Changing a nanobody against a Campylobacterales zinc finger protein

The target was the zinc finger DksA/TraR C4-type domain-containing protein from Campylobacterales.

Target sequence: MYKKEQLSIQTQLTQELAFVNAYIDKVESYSAITAPESSLGTILSEQTPSDLELKRSYVKKRKLLLFLGKLPDVKSFLCTSCKEIIDLERLLLMPKASYCTTCASN

Starting nanobody, numbered sequentially along its chain: QVQLQESGGGLVQAGGSLRLSCTASGRTLSTYAVGWFRQAPGKDREFVAAISRSGEYTDNAGSVKGRFTISRDNAKNTVYLQMNSLKPEDTAVYYCAADELTFDESGEDLDYWGQGTQVTVSS

Every structure here was computed, and every verdict on binding is a prediction drawn from a modeled interface rather than a measurement.

1. The first step put aspartate in place of Ser52, tyrosine in place of Leu101 and glutamate in place of Asp111. Compared with the starting design, this binder showed a large loss of predicted affinity. Ser52 in CDR2 had rested on the target's Leu93, while in CDR3 Leu101 had lain against its Lys63, Leu64 and Leu92, and Asp111 against its Arg56. Charge or bulk may have spoiled that packing, but no reliable model emerged to tell us which.

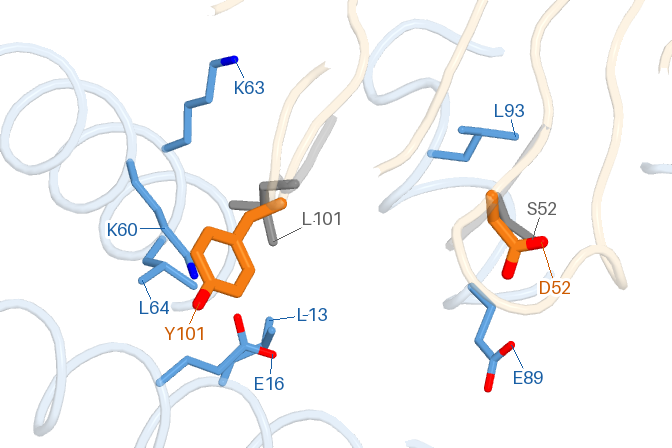
Tyr101 and Asp52 overlaid on the earlier pose near the target's Lys63, Leu64 and Leu93, with old side chains gray, new ones orange and target residues blue. Here and below, any dashes link polar atoms that lie close in one sampled model; the text goes by what most predictions agree on, which may be fewer bonds.

2. The thing to know about glutamine in place of Tyr112, in CDR3, is that it left the predicted interaction about the same. Glutamine kept the hydrogen bond to the target's Arg56, although the ring's packing went, as did the neighboring Asp111's contacts with that arginine. The ring seemed dispensable, but the starting design remained the running best.

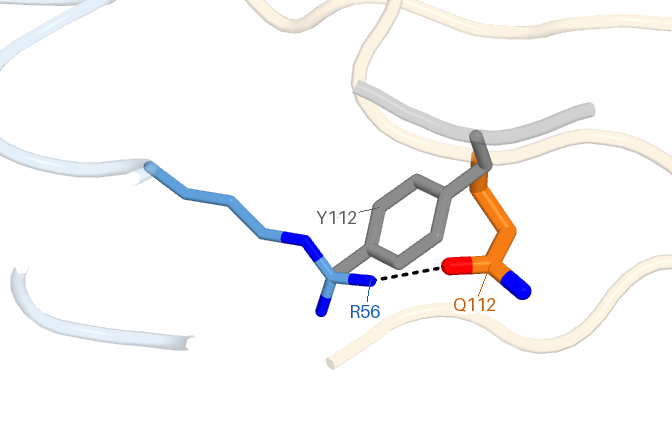
Glutamine in place of Tyr112, with the target's Arg56.

3. Think of leucine in place of Arg27, valine in place of Arg53 and valine in place of Glu105 as a major downgrade to predicted binding. Arg27 in CDR1 and Arg53 in CDR2 had formed salt bridges with the target's Glu53 and Glu16 respectively, and Glu105 in CDR3 had touched its Met94. Nonpolar side chains cannot make such bridges, a plausible cause, though the complex was too uncertain to check.

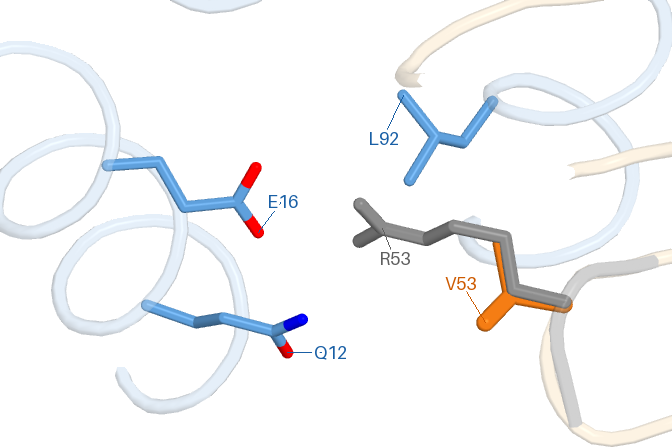
Valine in place of Arg53, overlaid on the earlier pose with the target's Gln12, Glu16 and Leu92.

4. With asparagine in place of Ser54, the binder was predicted to bind more tightly, and it became the running best. This CDR2 serine had made no lasting contact, whereas asparagine reached the target's Glu89. The binder's Arg53 gained a salt bridge to that glutamate, and its Glu56 no longer sat close to it. Better charge pairing probably outweighed the framework contacts lost at Phe47 and Lys65.

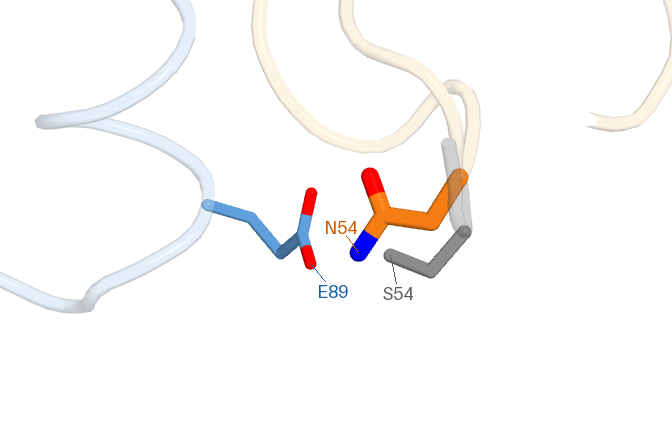
Asparagine in place of Ser54, with the target's Glu89.

5. Compared with the running best, the binder carrying glutamate in place of Asp99 showed a steep drop in predicted affinity. This CDR3 aspartate had formed a salt bridge with the target's Lys63. Glutamate kept the charge and added only a methylene, yet no dependable pose was found. Perhaps the loop, as it then stood, could not accommodate the extra length.

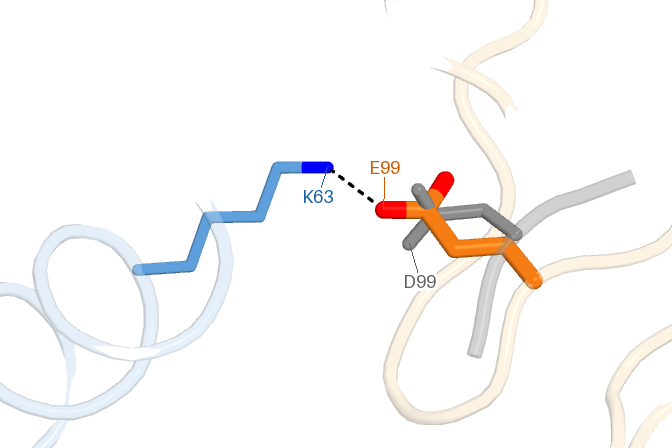
Glutamate in place of Asp99, with the target's Lys63.

6. Glutamine in place of Ser52 left the modeled strength of the interaction about where it was, and was not kept. It only grazed the target's Glu89 and Leu93. The binder's Phe47 and Tyr57 gained packing on the target's Met94 and Leu93 respectively, while Arg53 lost its bridge to Glu89. These trades apparently balanced.

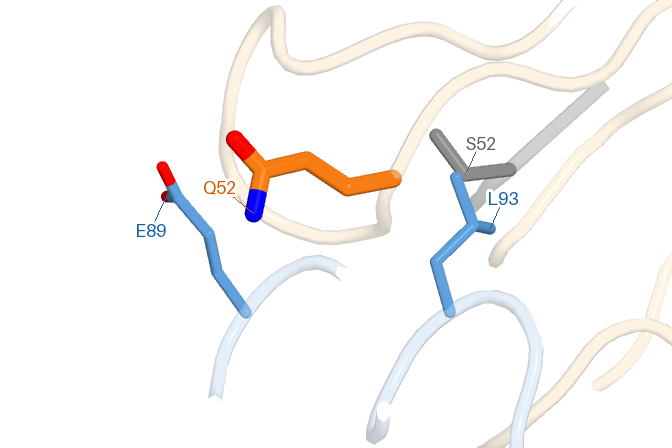
Glutamine in place of Ser52, with the target's Glu89 and Leu93.

7. Think of valine in place of Leu101 as a severe downgrade to computed binding. The shorter side chain still touched the target's Lys60, Lys63 and Leu64, but no longer reached Leu92. Nearby, the binder's Thr102 gained packing on the target's Pro95 but lost its hydrogen bond to Lys63, and Asp109 and Asp111 both lost packing. The cost seemed to spread along CDR3.

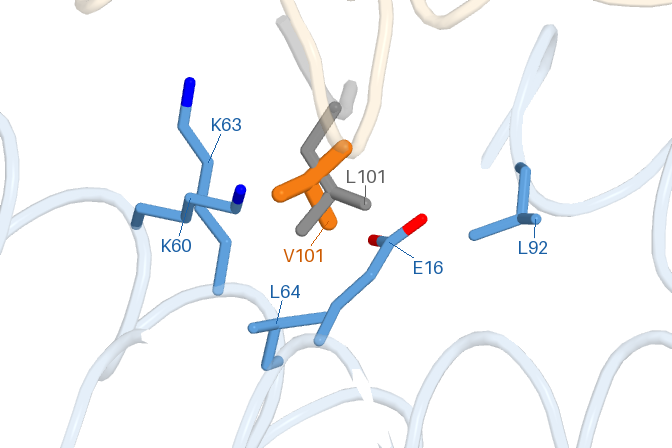
Valine in place of Leu101, with the target's Lys60, Lys63, Leu64 and Leu92.

8. With glutamate in place of Asp99, valine in place of Leu101 and arginine in place of Glu105, the binder was predicted to hold the target more tightly, and all three changes entered the running best. Glu99 both packed on and formed a salt bridge with the target's Lys63, Val101 again fell short of Leu92, and Arg105 made no consistent contact. The binder's Arg53 traded its bridge to the target's Glu16 for a hydrogen bond to Gln12 and packing on Glu89. Two of these changes had each done badly alone, so context mattered, but the contacts did not reveal whether they compensated for each other or needed Arg105.

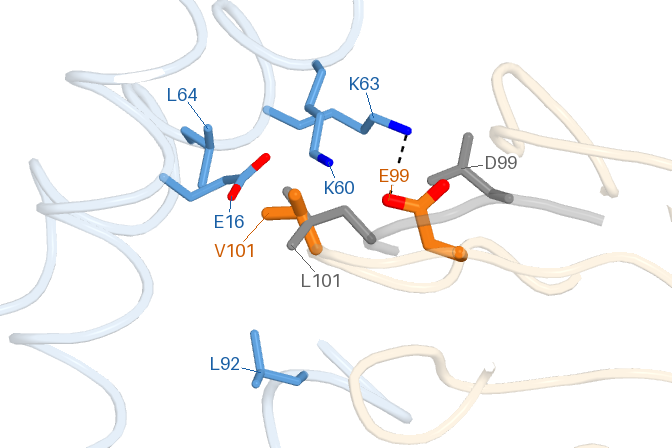
Valine in place of Leu101 and glutamate in place of Asp99, with the target's Lys60, Lys63, Leu64 and Leu92.

9. Against the running best, the binder carrying leucine in place of Ser52, threonine in place of Asn54 and isoleucine in place of Tyr57 lost a great deal of predicted affinity. Tyr57 had hydrogen-bonded to the target's Asp87 and lain across Asp87, Glu89 and Arg90. Isoleucine offers neither a hydroxyl nor a flat ring, but with three CDR2 changes and no trustworthy structure, none could be singled out.

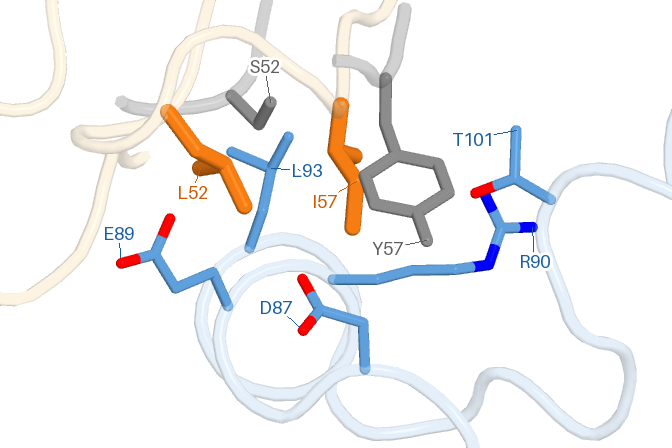
Isoleucine in place of Tyr57 and leucine in place of Ser52, with the target's Asp87, Glu89, Arg90 and Leu93.

10. The thing to know about tryptophan in place of Arg53, aspartate in place of Glu99 and leucine in place of Val101 is that together they greatly weakened the predicted interaction. The last two restored residues that had served earlier, so suspicion fell on tryptophan, which could not replace arginine's salt bridge to the target's Glu89. Still, the pose was unresolved, and the restored pair had never been tried alongside Arg105.

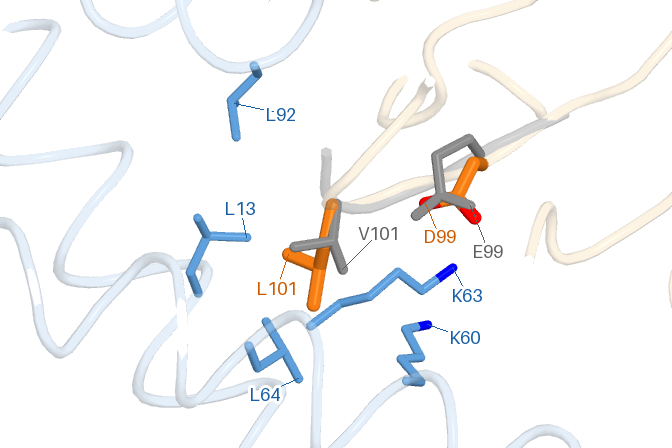
Leucine in place of Val101 and aspartate in place of Glu99, overlaid on the earlier pose with the target's Lys60, Lys63 and Leu64.

11. Think of valine in place of Ser52 as a large downgrade to expected binding. Serine had sat against the target's Leu93, seemingly a good partner for valine, yet the complex could not be modeled with confidence. Since the longer glutamine had been tolerated in an earlier design, valine's branching next to the backbone was a likelier problem than size alone.

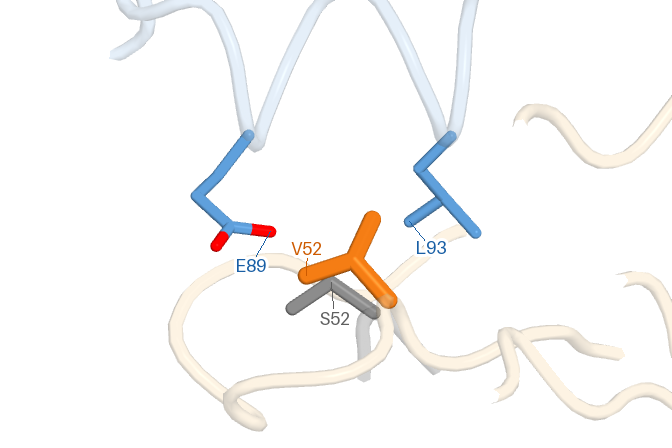
Valine in place of Ser52, overlaid on the earlier pose with the target's Glu89 and Leu93.

12. With histidine in place of Gly55, the binder appeared in the model to bind about as tightly, and the running best stood. Neither residue made lasting contact with the target, so this CDR2 position apparently had room for a ring but nothing for it to engage.

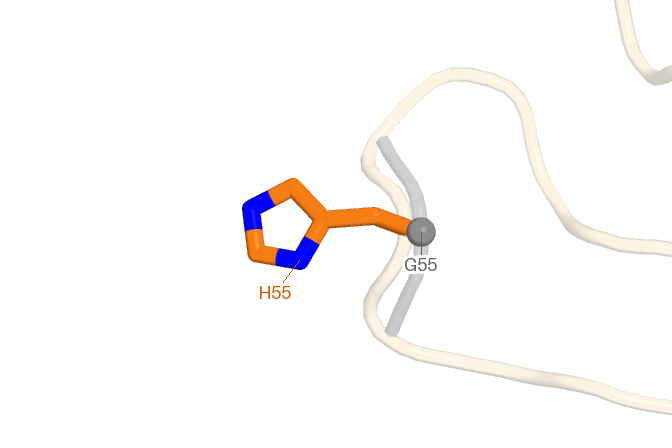
Histidine in place of Gly55, with no target residue near enough to draw.

13. Compared with the running best, the binder carrying serine in place of Tyr32, leucine in place of Phe103 and histidine in place of Tyr112 showed far lower predicted affinity. Tyr32 in CDR1 had only brushed the target's Lys60, and Tyr112 had rested on its Arg56. Phe103 in CDR3 had packed on the target's Leu93 and shared a backbone hydrogen bond with Leu92. Losing that ring may have unsettled the loop, though no credible pose was available to confirm it.

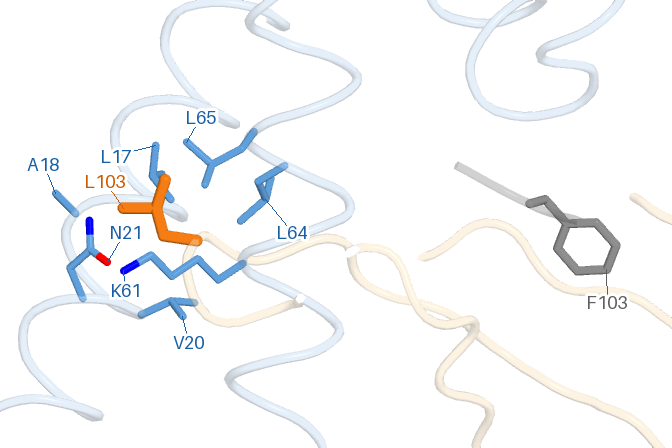
Leucine in place of Phe103, overlaid on the earlier pose with target residues including Leu17, Val20 and Leu64.

14. Alanine in place of Asp111 strengthened the predicted interaction and was carried into the running best. The backbone hydrogen bond to the target's Arg56 survived, as it needed no particular side chain. The aspartate's salt bridge to the target's Lys63 went, but the backbone of the binder's Thr102 gained a hydrogen bond to that lysine. With the binder's Glu99 already pairing with it, another acid may have been surplus.

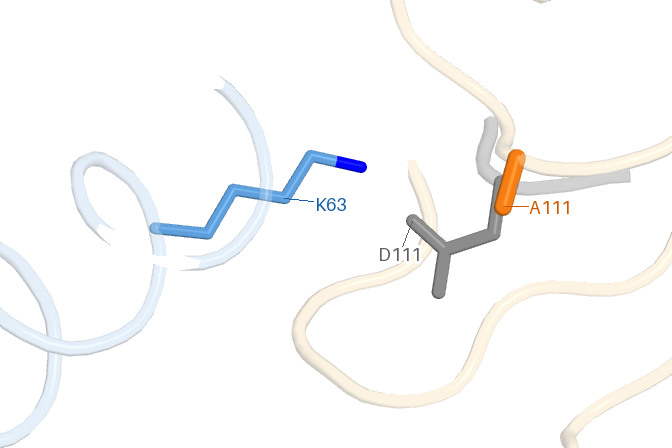
Alanine in place of Asp111, with the target's Lys63.

15. Think of aspartate in place of Tyr57 as a downgrade to predicted binding. Aspartate made a salt bridge with the target's Arg90 and a hydrogen bond to its Thr101, but gave up tyrosine's contacts with Asp87 and Glu89. The binder's Arg53 and Thr102 also lost their holds on the target's Gln12 and Phe67 respectively. A broad, uncharged ring probably suited this partly acidic patch better than another negative charge.

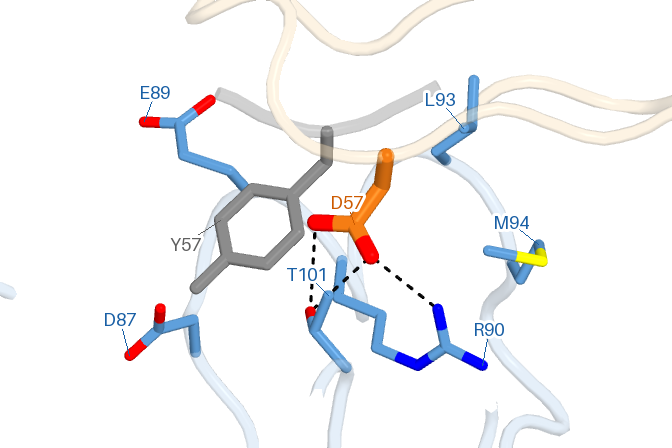
Aspartate in place of Tyr57, with the target's Asp87, Glu89, Arg90 and Thr101.

16. With glycine in place of Ala50, the binder was predicted to bind far less tightly. Both residues merely skimmed the target's Leu93, so direct contact explained little. Elsewhere, the binder's Arg53 swapped the target's Glu89 for Glu16, and contacts around the target's Lys63 were rearranged. The missing methyl may have supported the base of CDR2.

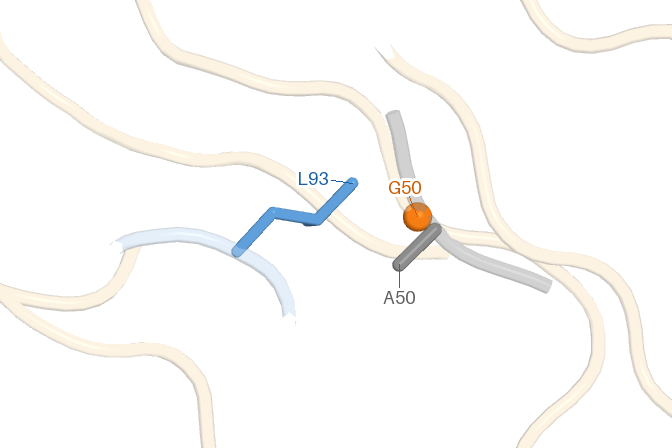
Glycine in place of Ala50, with the target's Leu93.

17. Compared with the running best, the binder carrying alanine in place of Ser52 showed essentially unchanged predicted affinity, so serine stayed. Alanine packed on the target's Leu93 just as serine had, suggesting that the hydroxyl contributed little.

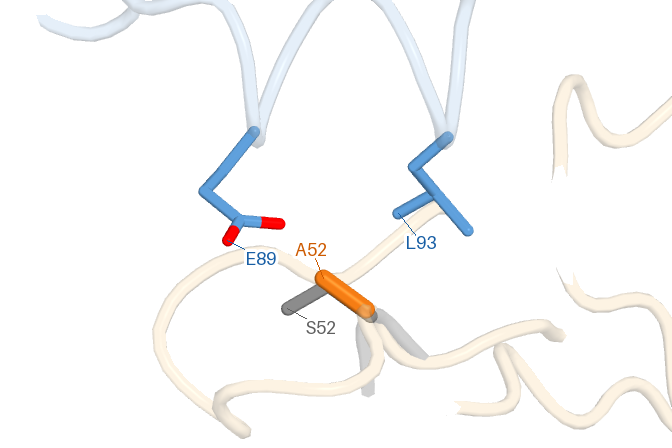
Alanine in place of Ser52, with the target's Glu89 and Leu93.

18. The thing to know about lysine in place of Ala50, arginine in place of Ser52 and histidine in place of Tyr112 is that they sharply weakened the computed interaction. Two long, charged side chains replaced small ones beside the target's nonpolar Leu93, a likely mismatch. No convincing complex formed, however, and the histidine replacing the tyrosine on the target's Arg56 could not be excluded as a cause.

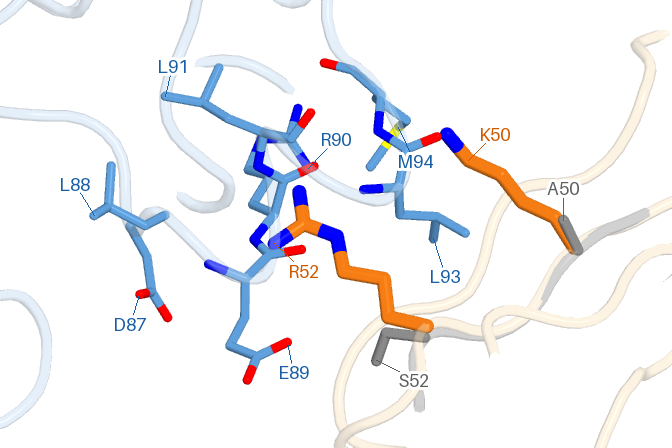
Arginine in place of Ser52 and lysine in place of Ala50, overlaid on the earlier pose with the target's Glu89, Leu93 and Met94.

19. Think of phenylalanine in place of Thr58, glutamine in place of Thr102 and tyrosine in place of Phe103 as a heavy downgrade to predicted binding. Thr58 in CDR2 had lightly touched the target's Leu93 and Met94, Thr102 had packed on its Phe67 and Pro95, and Phe103 on its Leu93. Each replacement was larger and may have crowded this hydrophobic surface, but the model was too uncertain to assign blame.

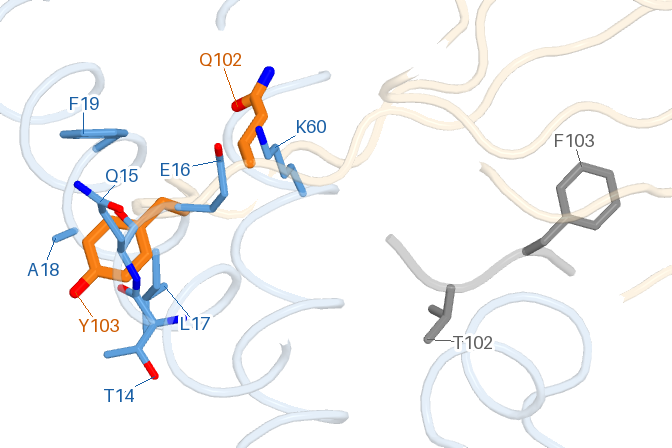
Tyrosine in place of Phe103 and glutamine in place of Thr102, overlaid on the earlier pose with the target's Glu16, Leu17 and Phe19.

The best design overall came from step 14. It carried Asn54, Glu99, Val101, Arg105 and Ala111, and was predicted to bind far better than the starting nanobody.

Final sequence: QVQLQESGGGLVQAGGSLRLSCTASGRTLSTYAVGWFRQAPGKDREFVAAISRNGEYTDNAGSVKGRFTISRDNAKNTVYLQMNSLKPEDTAVYYCAAEEVTFDRSGEDLAYWGQGTQVTVSS

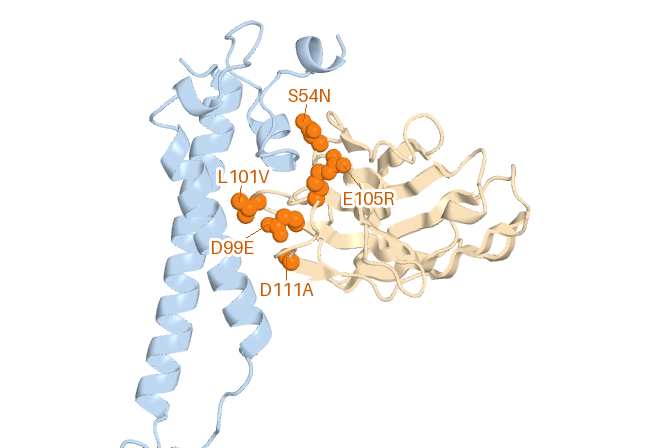
The final complex, with the target pale blue, the binder pale orange and side chains that differ from the start as orange spheres.

So what did this target want? In CDR3, the predictions favored acids at 99, 100 and 109, facing the target's Lys63, Lys60 and Arg62 respectively. They favored Val101, Thr102 and Phe103 packed over the target's Leu64, Phe67, Pro95 and Leu93, secured by backbone hydrogen bonds. Glu99 and Val101 were favored only as a set with Arg105. Near the target's Arg56, alanine did better than aspartate at 111, and either tyrosine or glutamine served at 112.

In CDR2, the predictions favored Arg53 reaching the target's Gln12 and Glu89, asparagine at 54, and tyrosine at 57 spanning the target's Asp87, Glu89 and Arg90. Beside the target's Leu93, they favored alanine at 50 and accepted serine, alanine or glutamine at 52. They argued against glycine at 50, valine at 52 and aspartate at 57, and, less certainly because other changes came along, against replacing Arg53 or Phe103. An extra salt bridge was no guarantee of better predicted binding when it came at the expense of packing or a backbone hydrogen bond.